User: The target is a glutaredoxin family protein from Aquabacterium sp.: MTQPASPPPRSSLWGLAVVLLLVFGGMQAWTWWRHERQGEAVKALAQPDQITMYTTTTCPYCAKAKVWLNGHGVPWRECNIDLDATCRATFEAQGAPGVPLLQVKGHWQLGFDPLWLTRALQTEPRQPSPSTDRSPRP

The starting antibody Fv is: VH: QVQLQQWGAGLLKPSETLSLTCAVYGGSLSGVDLSWIRQPPGKGLEWIGEIIFSGGTIYNPSLKSRVTMSVDTSKNQFSLKVSSVTAADTAVYFCARNGFLDEEVNVWGKGTTVTVSS VL: QSVLTQPPSASGTPGQRVSISCSGSSSDNGVDLVWWYQQLPGTAPKLLIFDNDKRPSGVPDRFSGSKSGTSASLAISGLRSEDEADYYCAAFDIDEDVMVFGTGTKVTVL

Folding the sequences together gives this model.
């Protein structure tokens, strides 16, 4: 049977602990900075009426998304599917199972993701699909 | 019209697992938010957690280590389990569901009284 | 832990206006979106207000919500005996990813 490894010397363990704390602290700072940059990036790219969020009345993740967008000064439009029949019809046409559902330039995402928002704001607008109500020209 | 019916064991001993079930009538479990909330006797409301549309869960941090929520789509039911109960878990437990379209916006069950003996 | 503070009680006579405050103790933006619930004696809570000032279908317009700075408020105008209940605010704490209920306010109709 192999013997268990001997414990490292105290000076080696102390040095390792310091390095691990510095790496952990550096990673936390970089993660925070990256998340703050995401809000700035979305704000810089978003123009009025480009972001639409489909919501319900008591959706906690909708609330999370709203607070994030408002807190970063990002313009967005609410489409509450409990209250607005046009919003509901559009939501149902997408076949999405729930909310929040985001739409940017004709691209759709279930759930709130700032990275997705950044990428969608940088893409070409998607042409709208035909609908049974107020159909577009063929 | 959406209605919630809830049930489960009402009297528990310390260290047992609380298990509650909520059945949804007249509405779907998919694409909606599903919640559990409790109210200790004579006290305010405490949010336990929520199951979101994609199957993710958010738990109250004070309860997270002891709480599990689940969905049984075949029975149109969702459930709460709280392990290692103490007298502090004595409360009325409510389930709740958001509605959409012509459904009632926010529907609660009538509550299930759970007592943990001291 | 996040706490939404409400006065423990409020009272008025029929026809009067009663206001209930809700303030956060620790959330940077958690009070930005507030729900209000009414709990009649012996019943489950019922949603009165969402997104600070919006009413679900079927809630009388004498219930109104507002927000100013770090505080939210529910007002009941034209107070009626049927409004005697407990009232709770709620908000989502974005930093903790948790829904937090207020301490509750018992409204008494004199």
């Amino acid at each position: 049977m192999t013997q268990p490894a001997s414990p490292p010397p105290r000076s080696s363990l102390w040095g390792l602990a310091v390095v691990l704390l510095l790496v952990f602290g550096g990673m936390q700072a970089w993660t925070w900075w990256r998340h703050e940059r995401q809000g700035e990036a979305v704000k810089a790219l978003a123009q009025p009426d480009q972001i639409t969020m489909y919501t319900t009345t008591t959706c906690p993740y909708c609330a999370k998304a709203k607070v994030w967008l408002n807190g970063h000064g990002v313009p967005w439009r609410e489409c509450n599917i409990d209250l607005d029949a046009t919003c509901r019809a559009t939501f149902e046409a997408q076949g999405a199972p729930g909310v929040p559902l985001l739409q940017v330039k004709g691209h759709w995402q279930l759930g709130f993701d700032p990275l997705w928002l950044t990428r969608a704001l940088q893409t070409e607008p998607r042409q709208p699909s035909p609908s049974t109500d107020r159909s577009p020209r063929p | 019209q959406v209605q919630l019916q809830q049930w489960g064991a009402g009297l528990l001993k310390p260290s047992e697992t609380l298990s509650l079930t909520c059945a949804v009538y007249g509405g779907s479990l998919s694409g909606v938010d599903l919640s559990w909330i409790r109210q200790p006797p004579g006290k305010g409301l405490e949010w336990i957690g929520e199951i979101i549309f994609s199957g993710g869960t958010i738990y109250n941090p004070s309860l997270k280590s002891r709480v599990t929520m689940s969905v049984d789509t075949s029975k149109n039911q969702f459930s709460l389990k709280v392990s290692s109960v103490t007298a502090a878990d004595t409360a009325v437990y409510f389930c709740a569901r958001n509605g959409f379209l012509d459904e009632e916006v926010n529907v609660w069950g009538k509550g299930t009284t759970v007592t943990v003996s001291s | 832990q996040s706490v939404l503070t409400q006065p423990p009680s409020a009272s008025g006579t029929p026809g009067q206006r009663v206001s209930i405050s809700c303030s956060g103790s620790s959330s940077d933006n958690g009070v930005d979106l507030v729900w209000w619930y009414q709990q009649l004696p012996g019943t489950a809570p019922k949603l009165l207000i969402f997104d600070n000032d919006k009413r679900p279908s079927g809630v009388p317009d004498r219930f109104s919500g507002s927000k100013s700075g770090t505080s939210a408020s529910l007002a009941i105008s034209g107070l009626r005996s049927e409004d005697e209940a407990d009232y709770y605010c709620a908000a989502f704490d974005i930093d903790e990813d948790v829904m937090v209920f207020g301490t509750g306010t018992k409204v008494t109709v004199l």

Where is the site?

Expert: It spans the target's Thr56–Cys59 loop, helical residues between Pro60 and Asn70, parts of the stretch from Glu78 to Glu92, and the Pro97–Val99 loop. Numbering is sequential along each chain, with antibody residues marked heavy or light. All structures and binding outcomes here are computed predictions, not measurements.

User: What does aspartate in place of light Leu33, in CDR-L1, do?

Expert: The mutant ranks worse than the start. Leucine rests against target Lys66, whereas with aspartate the complex cannot be modelled reliably. A charge pair sounds attractive, but lysine's hydrocarbon stem may prefer a nonpolar neighbour.

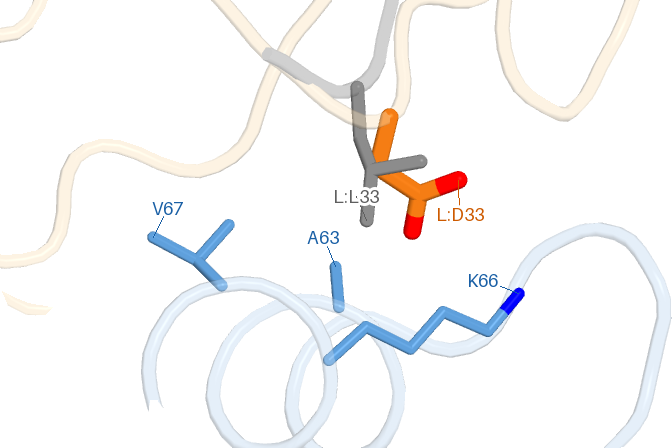
Aspartate (orange) in place of light Leu33 (gray), with target Ala63, Lys66 and Val67 in blue. Only one of the repeated predictions is pictured each time, with dashes for its possible hydrogen bonds; the description keeps to bonds found in a majority of the models.

User: And serine in place of heavy Asp33, in CDR-H1?

Expert: Predicted binding is improved, making this the running best. Aspartate only grazes target Cys59, and serine has no stable contact. Elsewhere, heavy Leu101 gains target Leu83 and Asp84, while heavy Phe53 leaves target Gly98 and Val99. Removing an unpaired charge near the interface may be what helps.

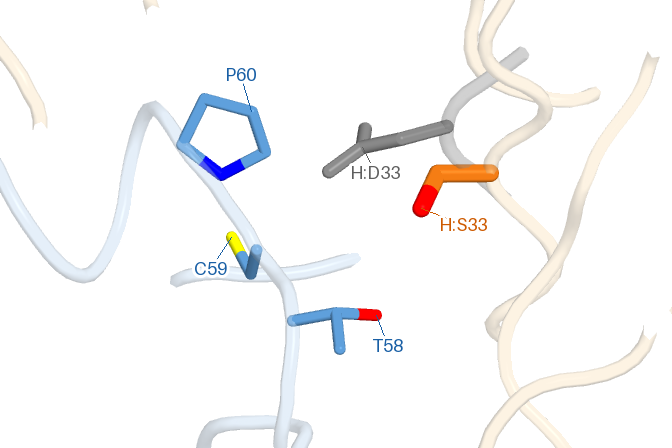
Serine in place of heavy Asp33, with target Thr58, Cys59 and Pro60.

User: What about glutamate in place of heavy Val105, in CDR-H3?

Expert: It ranks far worse than the running best. Valine sits against target Thr57, and the mutant has no dependable docking. A long, charged side chain probably suits this spot poorly.

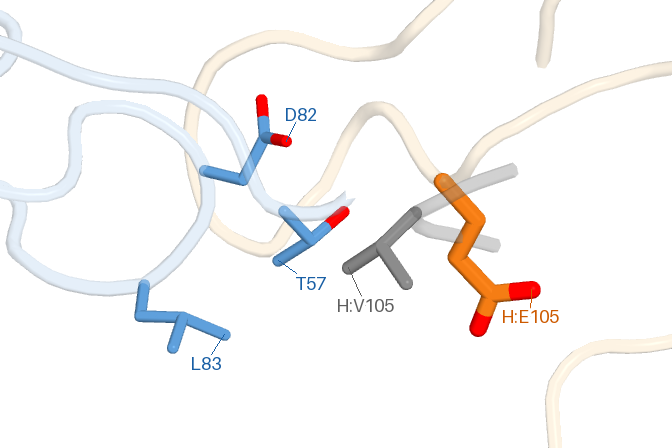
Glutamate in place of heavy Val105, overlaid on the earlier pose with target Thr57, Asp82 and Leu83.

User: And proline in place of that valine?

Expert: Predicted binding is again greatly reduced. The model is too uncertain to show whether the contact with target Thr57 survives. Proline is nonpolar, but it restricts the backbone and lacks an amide hydrogen, so it may distort the loop.

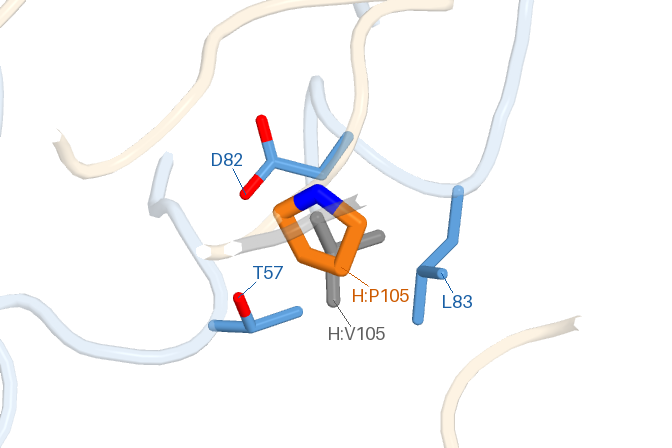
Proline in place of heavy Val105, overlaid on the earlier pose with target Thr57, Asp82 and Leu83.

User: How does methionine in place of heavy Ile52, in CDR-H2, fare?

Expert: It ranks better and joins heavy Ser33 in the running best. Isoleucine has no consistent contact by this stage, while methionine reaches target Gly98, perhaps because it is longer and more flexible. Heavy Ser30 also gains packing with target Glu92, heavy Asn98 with target Asp82, and light Phe92 with target Tyr61.

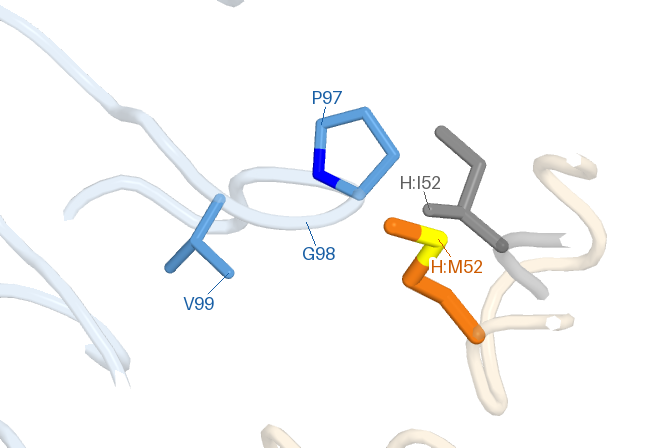
Methionine in place of heavy Ile52, with target Pro97, Gly98 and Val99.

User: Next door, tyrosine in place of heavy Phe53?

Expert: Predicted binding is essentially unchanged, so phenylalanine stays. Neither ring engages the target steadily, which probably leaves the added hydroxyl little to do.

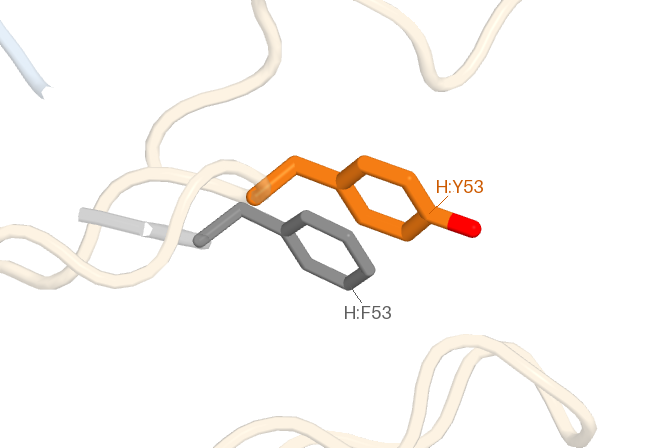
Tyrosine in place of heavy Phe53, with no target residue near enough to draw.

User: What does tryptophan in place of light Phe92, in CDR-L3, do?

Expert: This mutant ranks far worse. Phenylalanine lies against target Pro60, Tyr61 and Lys64, and tryptophan trades Tyr61 for Ala63. Heavy Ser30 loses its hydrogen bond to target Glu92, and light Ile94 loses target Lys64. The larger ring may shift the surrounding fit.

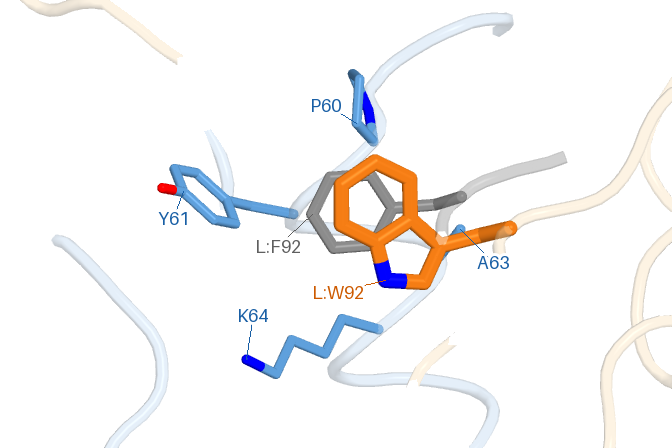
Tryptophan in place of light Phe92, with target Pro60, Tyr61, Ala63 and Lys64.

User: And proline in place of heavy Asp102, in CDR-H3?

Expert: Predicted binding is improved, and the mutation is carried forward. Aspartate has no lasting contact, and proline just brushes target Asp82 and Leu83. Heavy Trp47 now meets target Pro60, heavy Glu50 hydrogen-bonds to the target Tyr61 backbone, and heavy Asn98 to target Thr58. However, heavy Ser30 loses target Glu92, and heavy Met52 loses target Gly98. Proline may act indirectly, by shaping the loop or removing a charge near target Asp82.

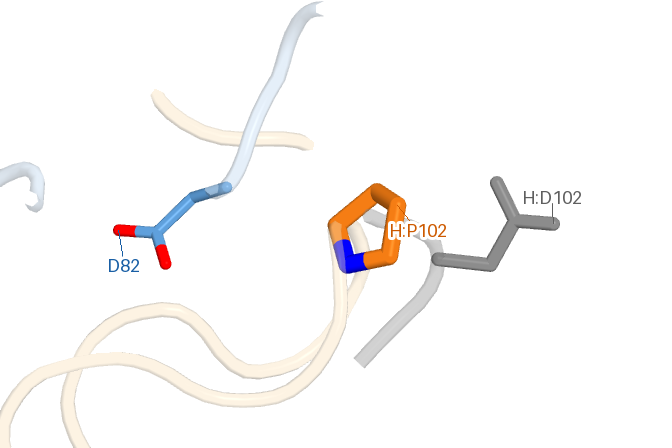
Proline in place of heavy Asp102 near target Asp82, with the old binder overlaid on the new pose.

User: In the same loop, tyrosine in place of heavy Asn106?

Expert: It ranks far worse. Asparagine hydrogen-bonds to target Thr58. Tyrosine still touches that residue but bonds to target Thr57 and Asp82 instead. Meanwhile heavy Asn98 loses target Cys59, heavy Val105 loses target Thr57, and light Ile94 loses target Trp68. The bulky ring seems to make its contacts at the expense of others.

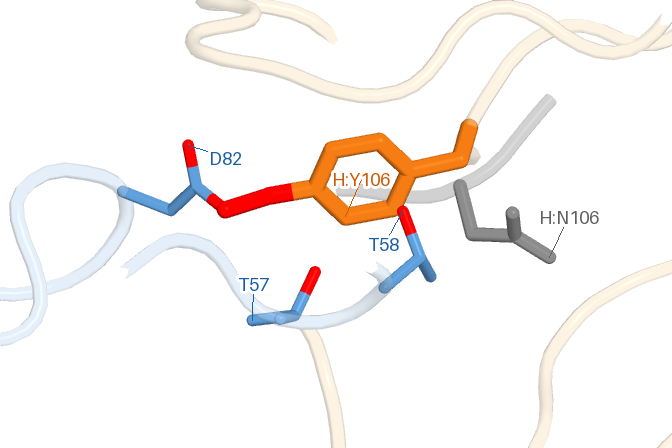
Tyrosine in place of heavy Asn106, with target Thr57, Thr58 and Asp82.

User: What about histidine in place of heavy Ile58, in CDR-H2?

Expert: It ranks about the same, and the running best stands. Isoleucine covers target Pro60 and Tyr61, while histidine only skims target Lys64, and light Ile94 loses target Trp68. New packing of heavy Met52 with target Val99 and light Trp35 with target Thr58 may compensate.

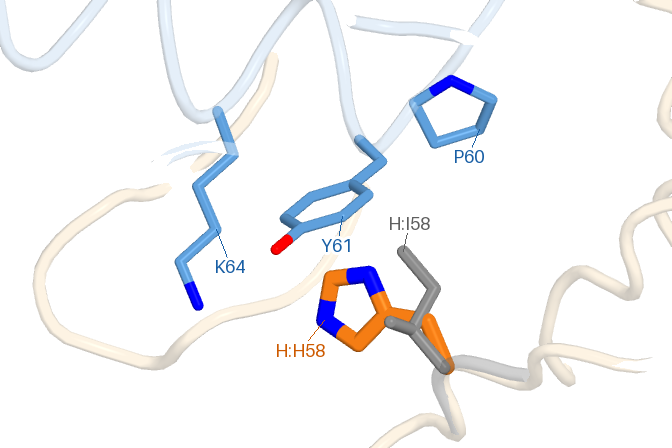
Histidine in place of heavy Ile58, with target Pro60, Tyr61 and Lys64.

User: Threonine in place of light Asp97, in CDR-L3?

Expert: Predicted binding is sharply reduced. Aspartate forms a salt bridge with target Lys64, and the mutant yields no trustworthy arrangement. Neutral threonine cannot supply that charge pairing, which is the likely cause.

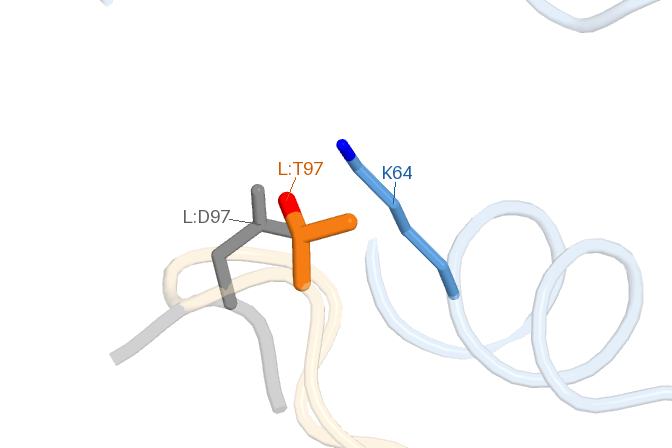
Threonine in place of light Asp97, overlaid on the earlier pose with target Lys64.

User: How does glutamine in place of light Phe92 compare?

Expert: It ranks far worse. In the running best, the ring contacts target Ala63 and Lys64, while the mutant's placement is uncertain. A flexible, polar amide probably cannot replace that flat nonpolar surface.

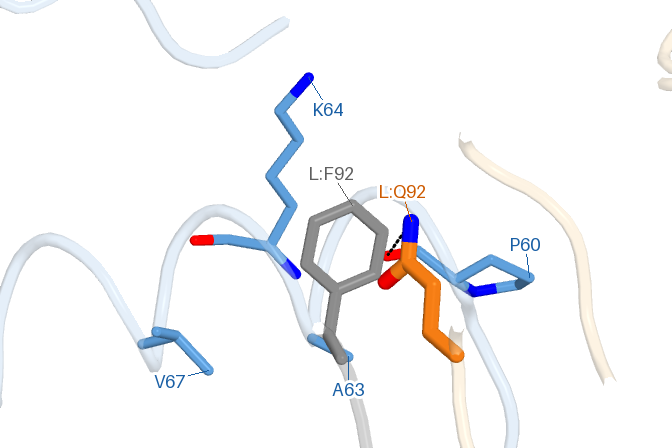
Glutamine in place of light Phe92, with target Pro60, Ala63, Lys64 and Val67.

User: And serine in place of heavy Glu50, in CDR-H2?

Expert: This greatly reduces predicted binding. Glutamate lies along target Pro60 and hydrogen-bonds to the Tyr61 backbone. No reliable complex emerges with serine, which is presumably too short to do the same.

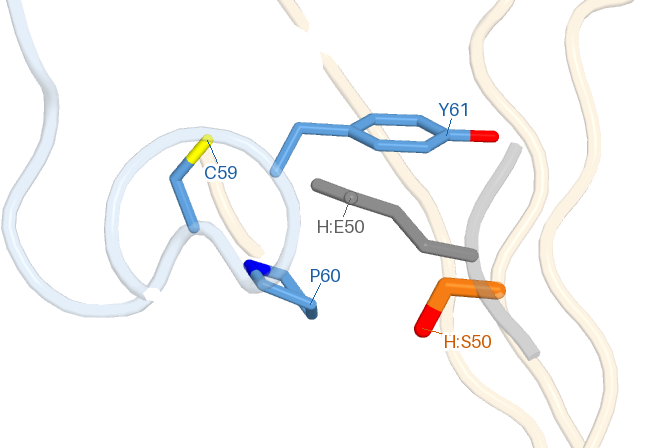
Serine in place of heavy Glu50, with target Cys59, Pro60 and Tyr61.

User: What does asparagine in place of heavy Ile58 do?

Expert: The mutant ranks worse. Asparagine keeps isoleucine's contact with target Tyr61 but not Pro60. Light Phe92 picks up that proline, yet heavy Trp47 loses it, heavy Glu50 loses its backbone hydrogen bond, and heavy Asn98 leaves target Cys59. Since histidine is tolerated here, these surrounding losses may matter more than the direct one.

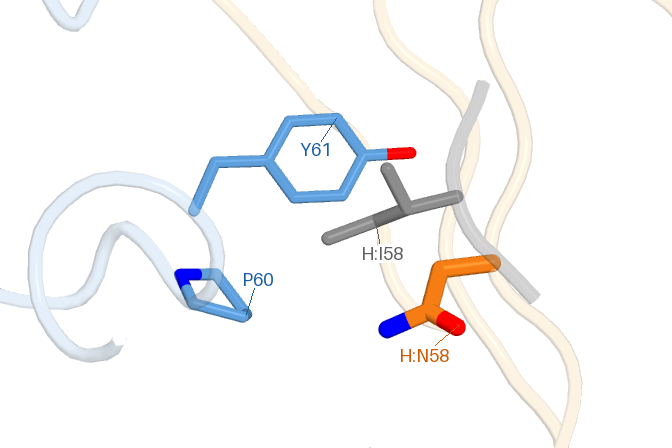
Asparagine in place of heavy Ile58, with target Pro60 and Tyr61.

User: And threonine in place of heavy Val105?

Expert: It ranks far worse. Both side chains contact target Thr57 and Asp82, though heavy Ile58 loses target Pro60 and heavy Asn98 loses target Cys59. The contacts hardly explain so large a drop. Burying a hydroxyl where a methyl sits may be costly.

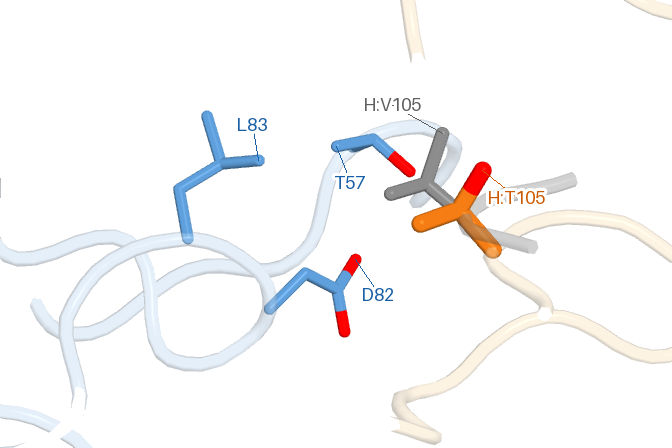
Threonine in place of heavy Val105, with target Thr57, Asp82 and Leu83.

User: Which design is best overall?

Expert: The one carrying heavy Ser33, Met52 and Pro102. It ranks far better than the start, with moderate confidence in its predicted interface.

Its sequence is: VH: QVQLQQWGAGLLKPSETLSLTCAVYGGSLSGVSLSWIRQPPGKGLEWIGEIMFSGGTIYNPSLKSRVTMSVDTSKNQFSLKVSSVTAADTAVYFCARNGFLPEEVNVWGKGTTVTVSS VL: QSVLTQPPSASGTPGQRVSISCSGSSSDNGVDLVWWYQQLPGTAPKLLIFDNDKRPSGVPDRFSGSKSGTSASLAISGLRSEDEADYYCAAFDIDEDVMVFGTGTKVTVL

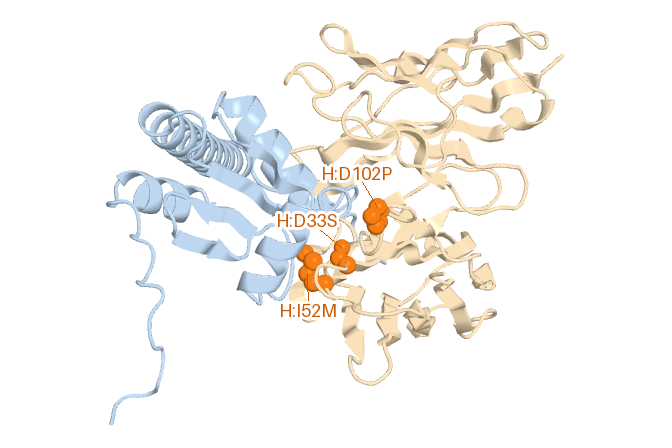
The final complex, with the target pale blue, the binder pale orange and the changed side chains as orange spheres.

User: What does this target want from a binder?

Expert: The predictions favor a close fit around target Thr57–Tyr61. That means compact, nonpolar heavy Val105 against target Thr57, the small amides of heavy Asn98 and Asn106 bonding to target Thr58, and the long heavy Glu50 reaching the target Tyr61 backbone. Along the helix, they favor the phenyl ring of light Phe92 and the negative charge of light Asp97 at target Lys64, with nonpolar light Leu33 at target Lys66.

They also prefer serine and proline to aspartate at heavy positions 33 and 102, respectively, and methionine at heavy 52, although none holds a firm final contact. They argue against polarity or proline at heavy 105, larger side chains at light 92 or heavy 106, glutamine at light 92, asparagine at heavy 58, aspartate at light 33, and removing the acids at heavy 50 and light 97.